The target is a DUF2577 domain-containing protein from Paenibacillus, possibly a single domain of it: MLDVIKKAGIGAVEAGQPVQVQFGQVVSLQPLAVRLDQRLTLPSGALVVPESLAARVLAVGDSLILLRMQGGQSYVVLDRMVTP

The starting binder is an antibody Fv, with a heavy chain (HC) and a light chain (LC): VH: EVQLVESGPALVKPTQTLTLTCSFSGFSLSSSITLISWIRQPPGKALEWLALILIGRSEDYITYSSSLKTRLTISKDTSKSQVVLTMTNMDPVDTATYYCARNPTSGDGLQEALDLWGRGTLVTVSS VL: QPVLTQPPSASGTPGQRVTISCSGSSSIIGGNFISWYQQVPGTAPKLLIYGDDERPSGVPDRFSGSKSATSASLAISGLQSEDEADYYCAAMDLSNGWYWVFGGGTKLTVL

Folding the sequences together gives this model.
């Protein structure tokens, strides 16, 4: 009984698409589009790009760190990643 | 139920302009992003992509097949839930079944596939 | 313009496994997701495989997709007479203008 209730509670939270760190790759520049690891492509309208990043020159193939907003409607681009 | 339906003339004379309409039901152009392509298929031949329109929340993005771009125009009519394709200077080689098709979407994201196709409309170009 | 090349025909007998290939450059094949479409004569194409190897709901698991750097494959196991159709591979390239490329199609005959 308790395990069934816990699984149902986890399923309800996951369905709400909570804030989550996401990783993606730039696949288009005009318009800007980012492909996520789960094979979802985000066109510019789905992206919130901070001013500091918008001023920089991105390239196709650049790796980005994103935050999925609650509900999964929009993604905030945190920064471009570099290989350490 | 989500559907796409193509409409337009069945017969067009050479040199005339073809106008095709893709009508949507079961979803709204204003509620989420929408990506529509037009594809044609001459009788007994392969599928050929013509144009696409990404209908965004604030701005749209349009591309055309490089070989046909001077003859094609794609537009939307949000109030009628329609996408319109025009093709100028029709020739008998343009005889084909014309399809509209849609990419799947999730929120404001899309998948790189065509999951929903209209039934197609046959356009014959003959004098 | 990038090209996706398919054999014009393929055949098999009921119960066999058939593979349909889709060849292209490493940029179009390796750089993009491949999707596959089934077209029964007289009908519109239907999505069969997306994301190189994913099946939409309602597509039997005897259909599978795979990909390498310059080639994609559709495999049909346990071949059935209703699998007789035309099969198309396609890719959506986003890097240099958004556009679709379709393969030439493969007519599958079930003997």

Residues are numbered sequentially along each chain, and those without an HC or LC label belong to the target. All structures and binding effects here come from computation, and none is an experimental measurement.

The site centers on the target's strands and neighboring loops. HC CDR-H3 lies along T41 and pairs with R35, while HC I33 rests against P43. LC CDR-L3 meets V27, S28, P31 and A33, and LC D53 and LC E54 form salt bridges with R39. Each design mutates the template, the best binder so far.

## Aromatic, glycines and leucine

What happens when the HC takes Y to F at position 61, G to D at 107 and G to I at 109, and the LC takes L to A at 94? The design underperforms badly in silico, and the template stays.

No reliable binding arrangement emerges, so new contacts cannot be read. HC F61 lacks the hydroxyl that probably bonded to the Q30 backbone, and LC A94 offers V27 less surface. HC G109 sat near L40 through P43, where isoleucine may not fit. Any of these could contribute.

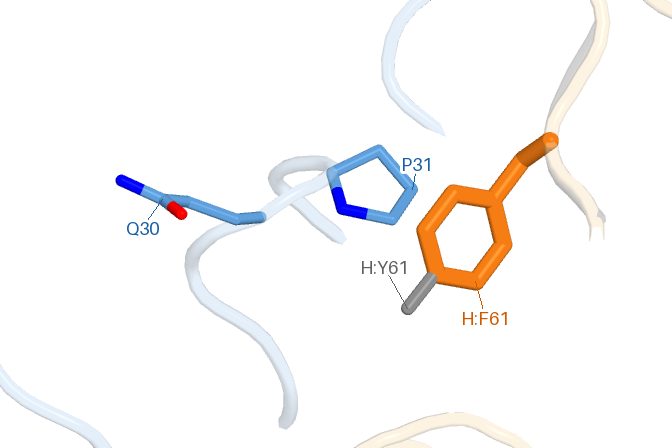
HC Y to F at position 61, overlaid on the earlier pose near Q30 and P31, with the old side chain gray, the new one orange and target residues blue. The close-ups each come from a single predicted structure, whose polar contacts are dashed; the discussion ignores those that don't recur across predictions.

## A proline in CDR-H3

How about HC L to V at position 54 and D to P at 108, with LC D to E at 53 and L to I at 94? This combination underperforms in silico and is dropped.

HC P108 keeps A46 and adds G72, Q73 and Y75. However, HC V54 loses a faint contact with P43, and LC I94 trades V27 and S28 for T41. R39 loses its bonds to both LC position 53 and LC G51. Together, the losses seem to outweigh the added packing.

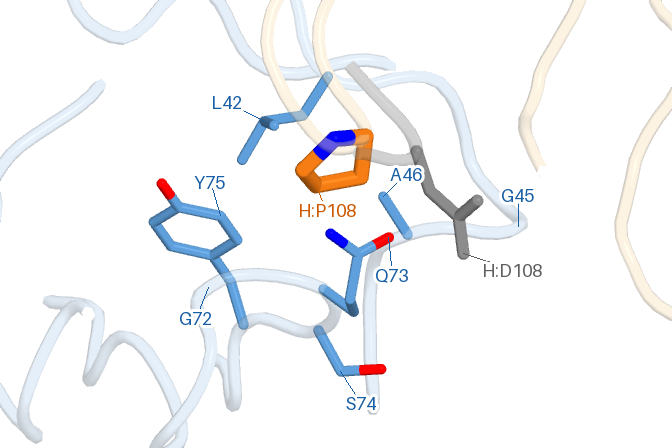
HC D to P at position 108, with A46, G72, Q73 and Y75.

## A side chain in CDR-H2

What does G to Q at HC position 56 do? It outperforms the template in silico and takes its place.

The glycine had no lasting contact with the target. Glutamine hydrogen-bonds to S44 and the G45 backbone, so its reach and polar amide probably explain the gain.

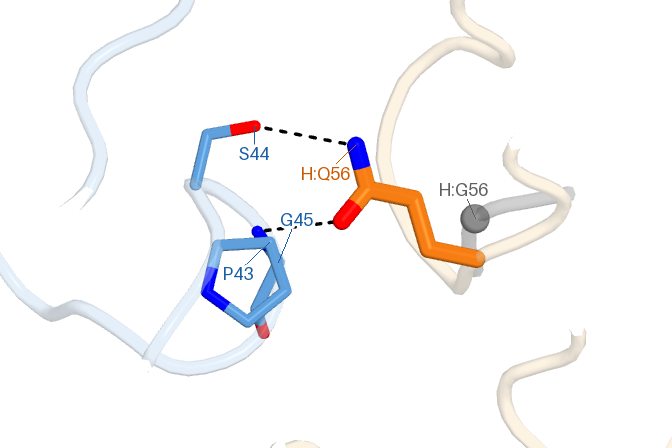
HC G to Q at position 56, with P43, S44 and G45.

## Acid to amide

Does D to N at HC position 108 matter? In silico the design is level with the template, which stays.

Asparagine keeps the A46 contact and, able to donate hydrogen bonds, engages Q73 and its backbone. These bonds bring no evident benefit, perhaps because they only replace bonds to water.

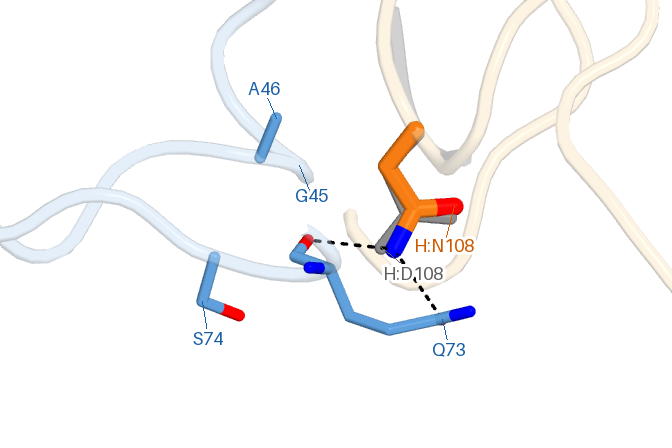
HC D to N at position 108, with A46 and Q73.

## Arginines on both chains

Now suppose the HC takes S to T at position 58 and Q to R at 111, and the LC takes N to G at 96 and Y to R at 99. What follows? The computed result is a tie, and none is kept.

HC R111 bonds to the Q38 and R39 backbone and lies against L40, where glutamine only grazed R39. HC T58 exchanges a hydrogen bond to the G45 backbone for packing. Neither LC position holds the target before or after. The effects may be small, or may cancel.

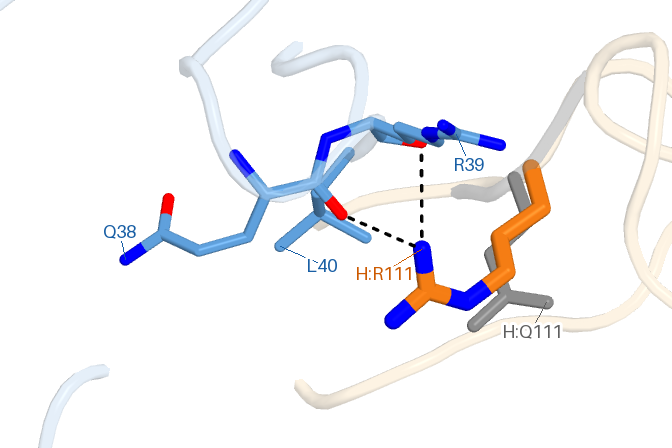
HC Q to R at position 111, with Q38, R39 and L40.

## Glutamine at HC 110

How does L to Q at HC position 110 fare? It underperforms by a wide margin in silico and is discarded.

The backbone hydrogen bond to T41 survives, but leucine's packing against T41 and P43 disappears. A polar amide appears to be a poor cover for the threonine methyl and proline ring.

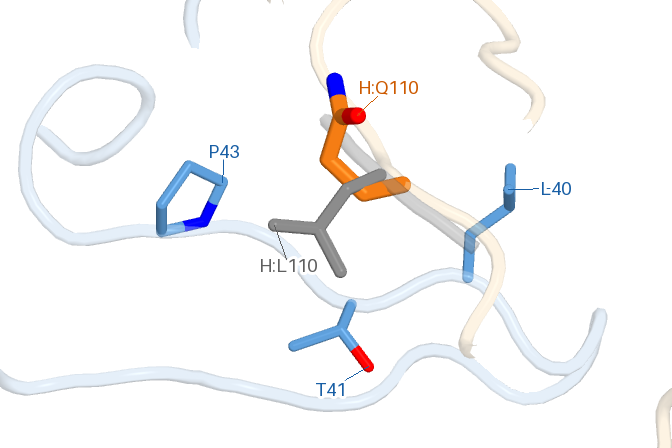
HC L to Q at position 110, with L40, T41 and P43.

## Phenylalanine at HC 110

And L to F at the same HC position 110? This design outperforms in silico and becomes the template.

Phenylalanine preserves the backbone bond and the contacts with T41 and P43, and its broad ring may cover them more fully. HC R57 also gains a bond to the G45 backbone, so some of the benefit could be indirect.

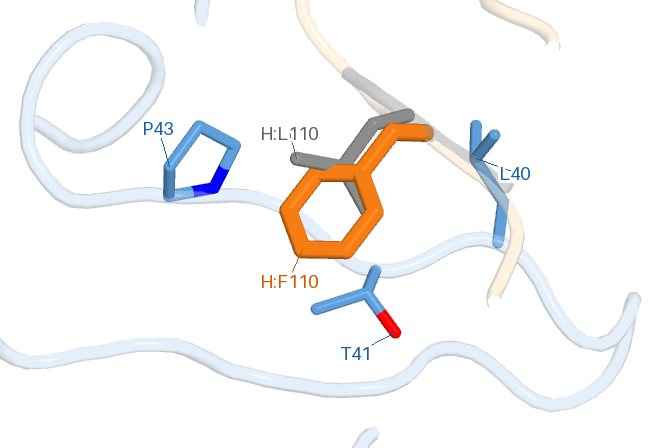
HC L to F at position 110, with L40, T41 and P43.

## Moving charges around

What if HC S to T at position 58 and D to N at 108 return, alongside LC F to D at 33 and D to I at 52? Together they outperform the template in silico, and all four carry forward.

LC F33 lay against R35 and R39, whereas LC D33 forms a salt bridge with R39, and LC D53 loses its own. HC N108 again bonds to Q73, while HC R57 releases Q73 and S74. HC T58 again swaps its G45 bond for packing, and LC position 52 stays clear of the target. The new charge pairing is a plausible cause, since the HC mutations appeared earlier without a gain, but nothing isolates it.

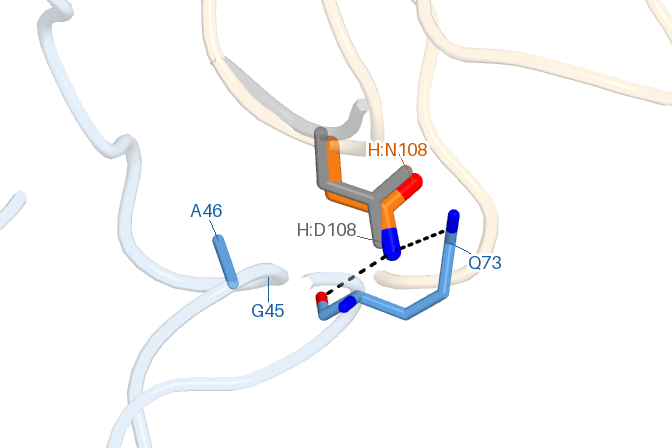
HC D to N at position 108, with G45, A46 and Q73.

## One base for another

Is R to K at HC position 57 felt? The design performs much like the template in silico, so arginine remains.

Neither residue contacts the target consistently in this background, and the positive charge is conserved, which fits the unchanged result.

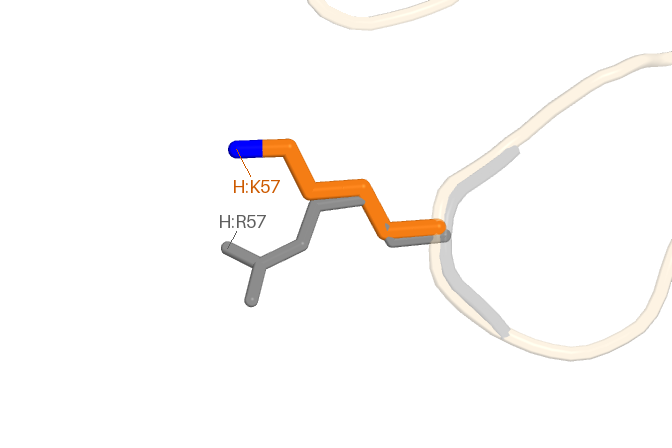
HC R to K at position 57, with no target residue near enough to draw.

## Leucine at HC 111

What comes of Q to L at HC position 111? The prediction hardly moves, and the template stands.

Leucine settles against L40, whereas glutamine only brushed R39 and L40. The pairing is chemically reasonable, but may bury too little surface to matter.

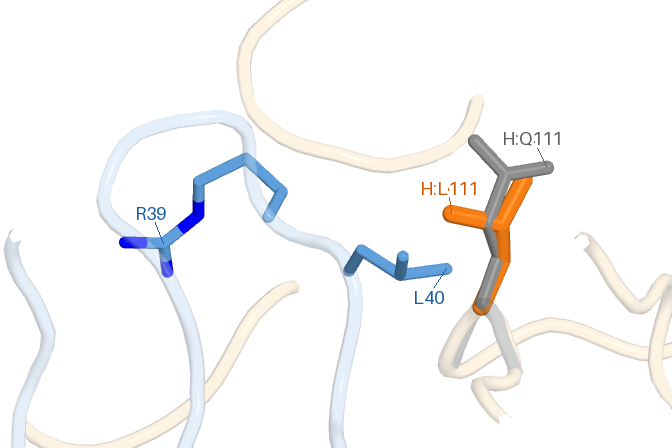
HC Q to L at position 111, with R39 and L40.

## Leucine at HC 110

What does reversing an earlier mutation, with F to L at HC position 110, reveal? The reversal underperforms in silico, so phenylalanine stays.

Leucine holds T41 through backbone and side chain, but here misses P43. This supports the inference that the ring spans both residues better.

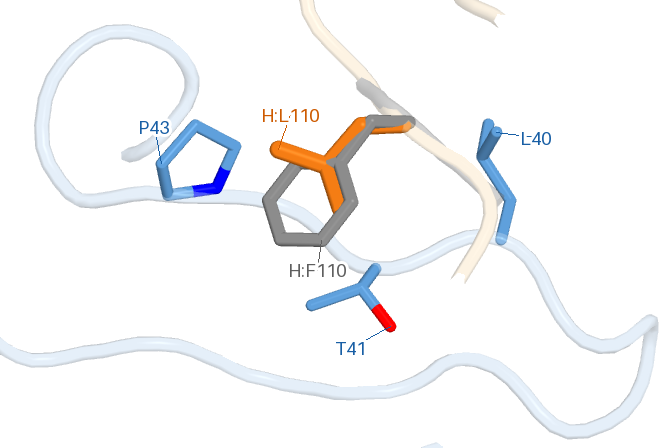
HC F to L at position 110, with L40, T41 and P43.

## Larger side chains and a methionine

Consider HC L to W at position 54 and F to M at 110, with LC N to F at 32 and S to R at 95. How do they do? They underperform heavily in silico and are set aside.

HC M110 keeps T41 but loses P43. LC R95 still meets V60 but gives up the backbone bond to V27. HC W54 touches P43 and LC F32 skims R35, as their predecessors did. Elsewhere, HC Q56 and HC T58 release G45, and HC N108 loses a bond to Q73. Added bulk may shift the interface, though no single cause stands out.

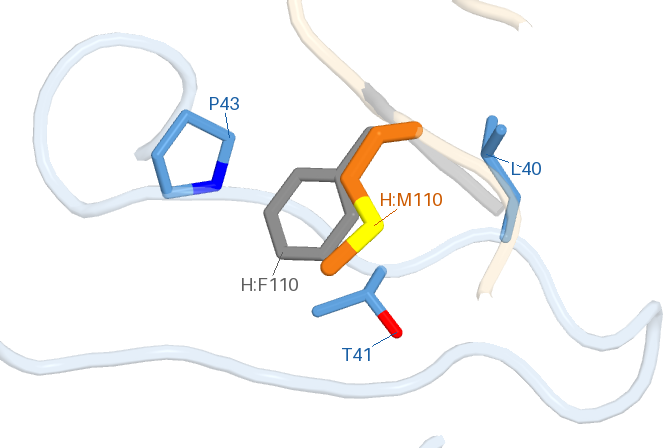
HC F to M at position 110, with L40, T41 and P43.

## Isoleucines, tyrosine and glutamate

What about HC L to I at position 54, G to I at 109 and F to Y at 110, plus LC D to E at 33? In silico this design underperforms severely, leaving the template in place.

The model cannot place the binder with confidence. The mutated positions previously met T41, P43 and R39. Both designs containing HC I109 end this way, suggesting that this spot needs glycine's small size or flexibility, although that mutation is never tested alone.

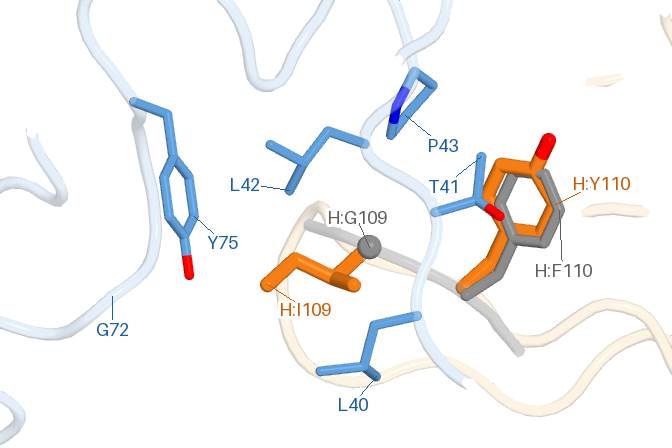
HC F to Y at position 110 and G to I at position 109, with L40, T41, L42 and P43.

## Isoleucine at HC 106

Does S to I at HC position 106 change anything? It matches the template in silico and is not adopted.

Isoleucine makes a fuller contact with L40 than serine did, and LC D33 adds packing against R39. As with HC position 111, covering L40 seems to earn little.

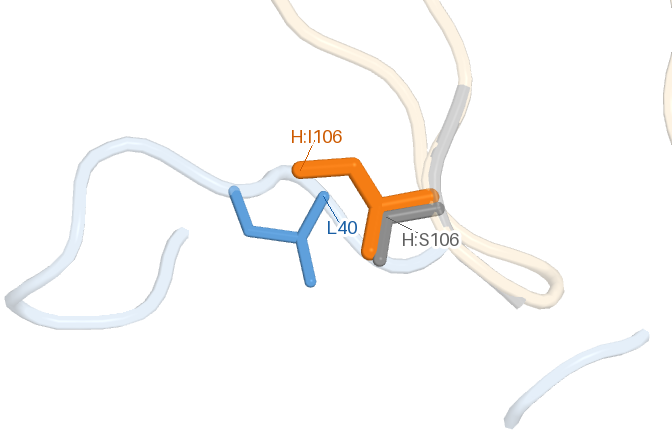
HC S to I at position 106, beside L40.

## The charge at HC 112

What is the effect of E to Q at HC position 112? The two designs are about even in silico, and glutamate is retained.

The salt bridge with R35 becomes a hydrogen bond, and the bond to T41 persists. LC D33 picks up a salt bridge with R35, which may compensate.

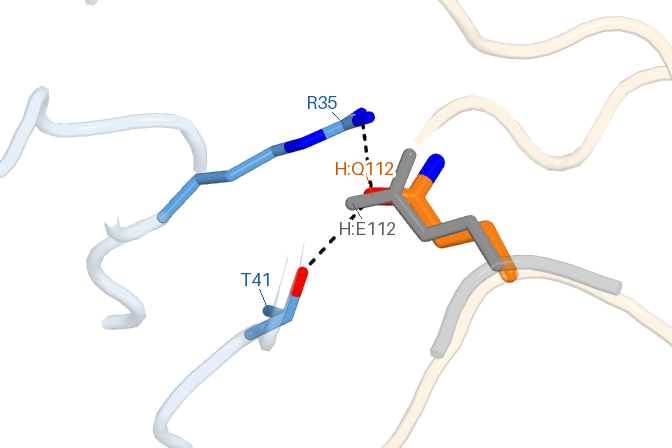
HC E to Q at position 112, with R35 and T41.

## What the target asks for

The best design carries HC Q56, T58, N108 and F110 with LC D33 and I52. It far outperforms the starting binder in silico, with a confidently predicted interface.

Its sequence is: VH: EVQLVESGPALVKPTQTLTLTCSFSGFSLSSSITLISWIRQPPGKALEWLALILIQRTEDYITYSSSLKTRLTISKDTSKSQVVLTMTNMDPVDTATYYCARNPTSGNGFQEALDLWGRGTLVTVSS VL: QPVLTQPPSASGTPGQRVTISCSGSSSIIGGNDISWYQQVPGTAPKLLIYGIDERPSGVPDRFSGSKSATSASLAISGLQSEDEADYYCAAMDLSNGWYWVFGGGTKLTVL

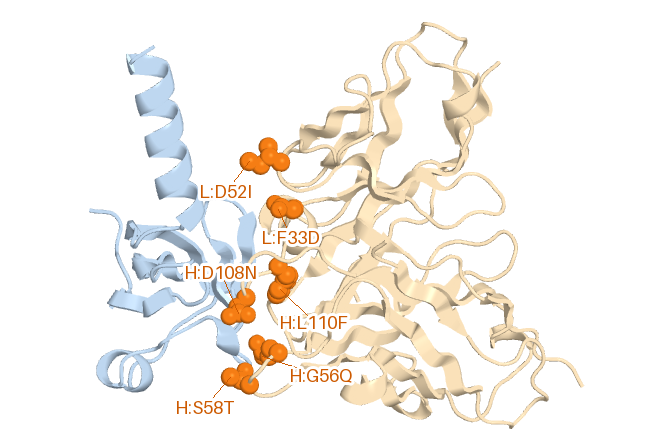
The final complex, with the target pale blue, the binder pale orange and side chains that differ from the start as orange spheres.

The predictions favor a large nonpolar ring at HC position 110, covering T41 and P43 while its backbone bonds to T41. They also favor a long polar side chain at HC position 56, reaching the G45 backbone. Single mutations support both choices.

With less certainty, they favor acids facing R39 and R35, supplied by LC D33 and HC E112, though glutamine serves at the latter. HC N108 meets A46 and Q73 but brings no gain alone. LC L94, S95 and W98 hold the region around V27 and S28, with HC Y61 against P31 and HC L54 against P43.

The clearest thing to avoid is a polar side chain like glutamine at HC position 110. Bulk at HC position 109 and disruption of the LC contacts with V27 and S28 also look risky, on evidence from combined mutations only. Extra packing against L40 offers no clear predicted benefit.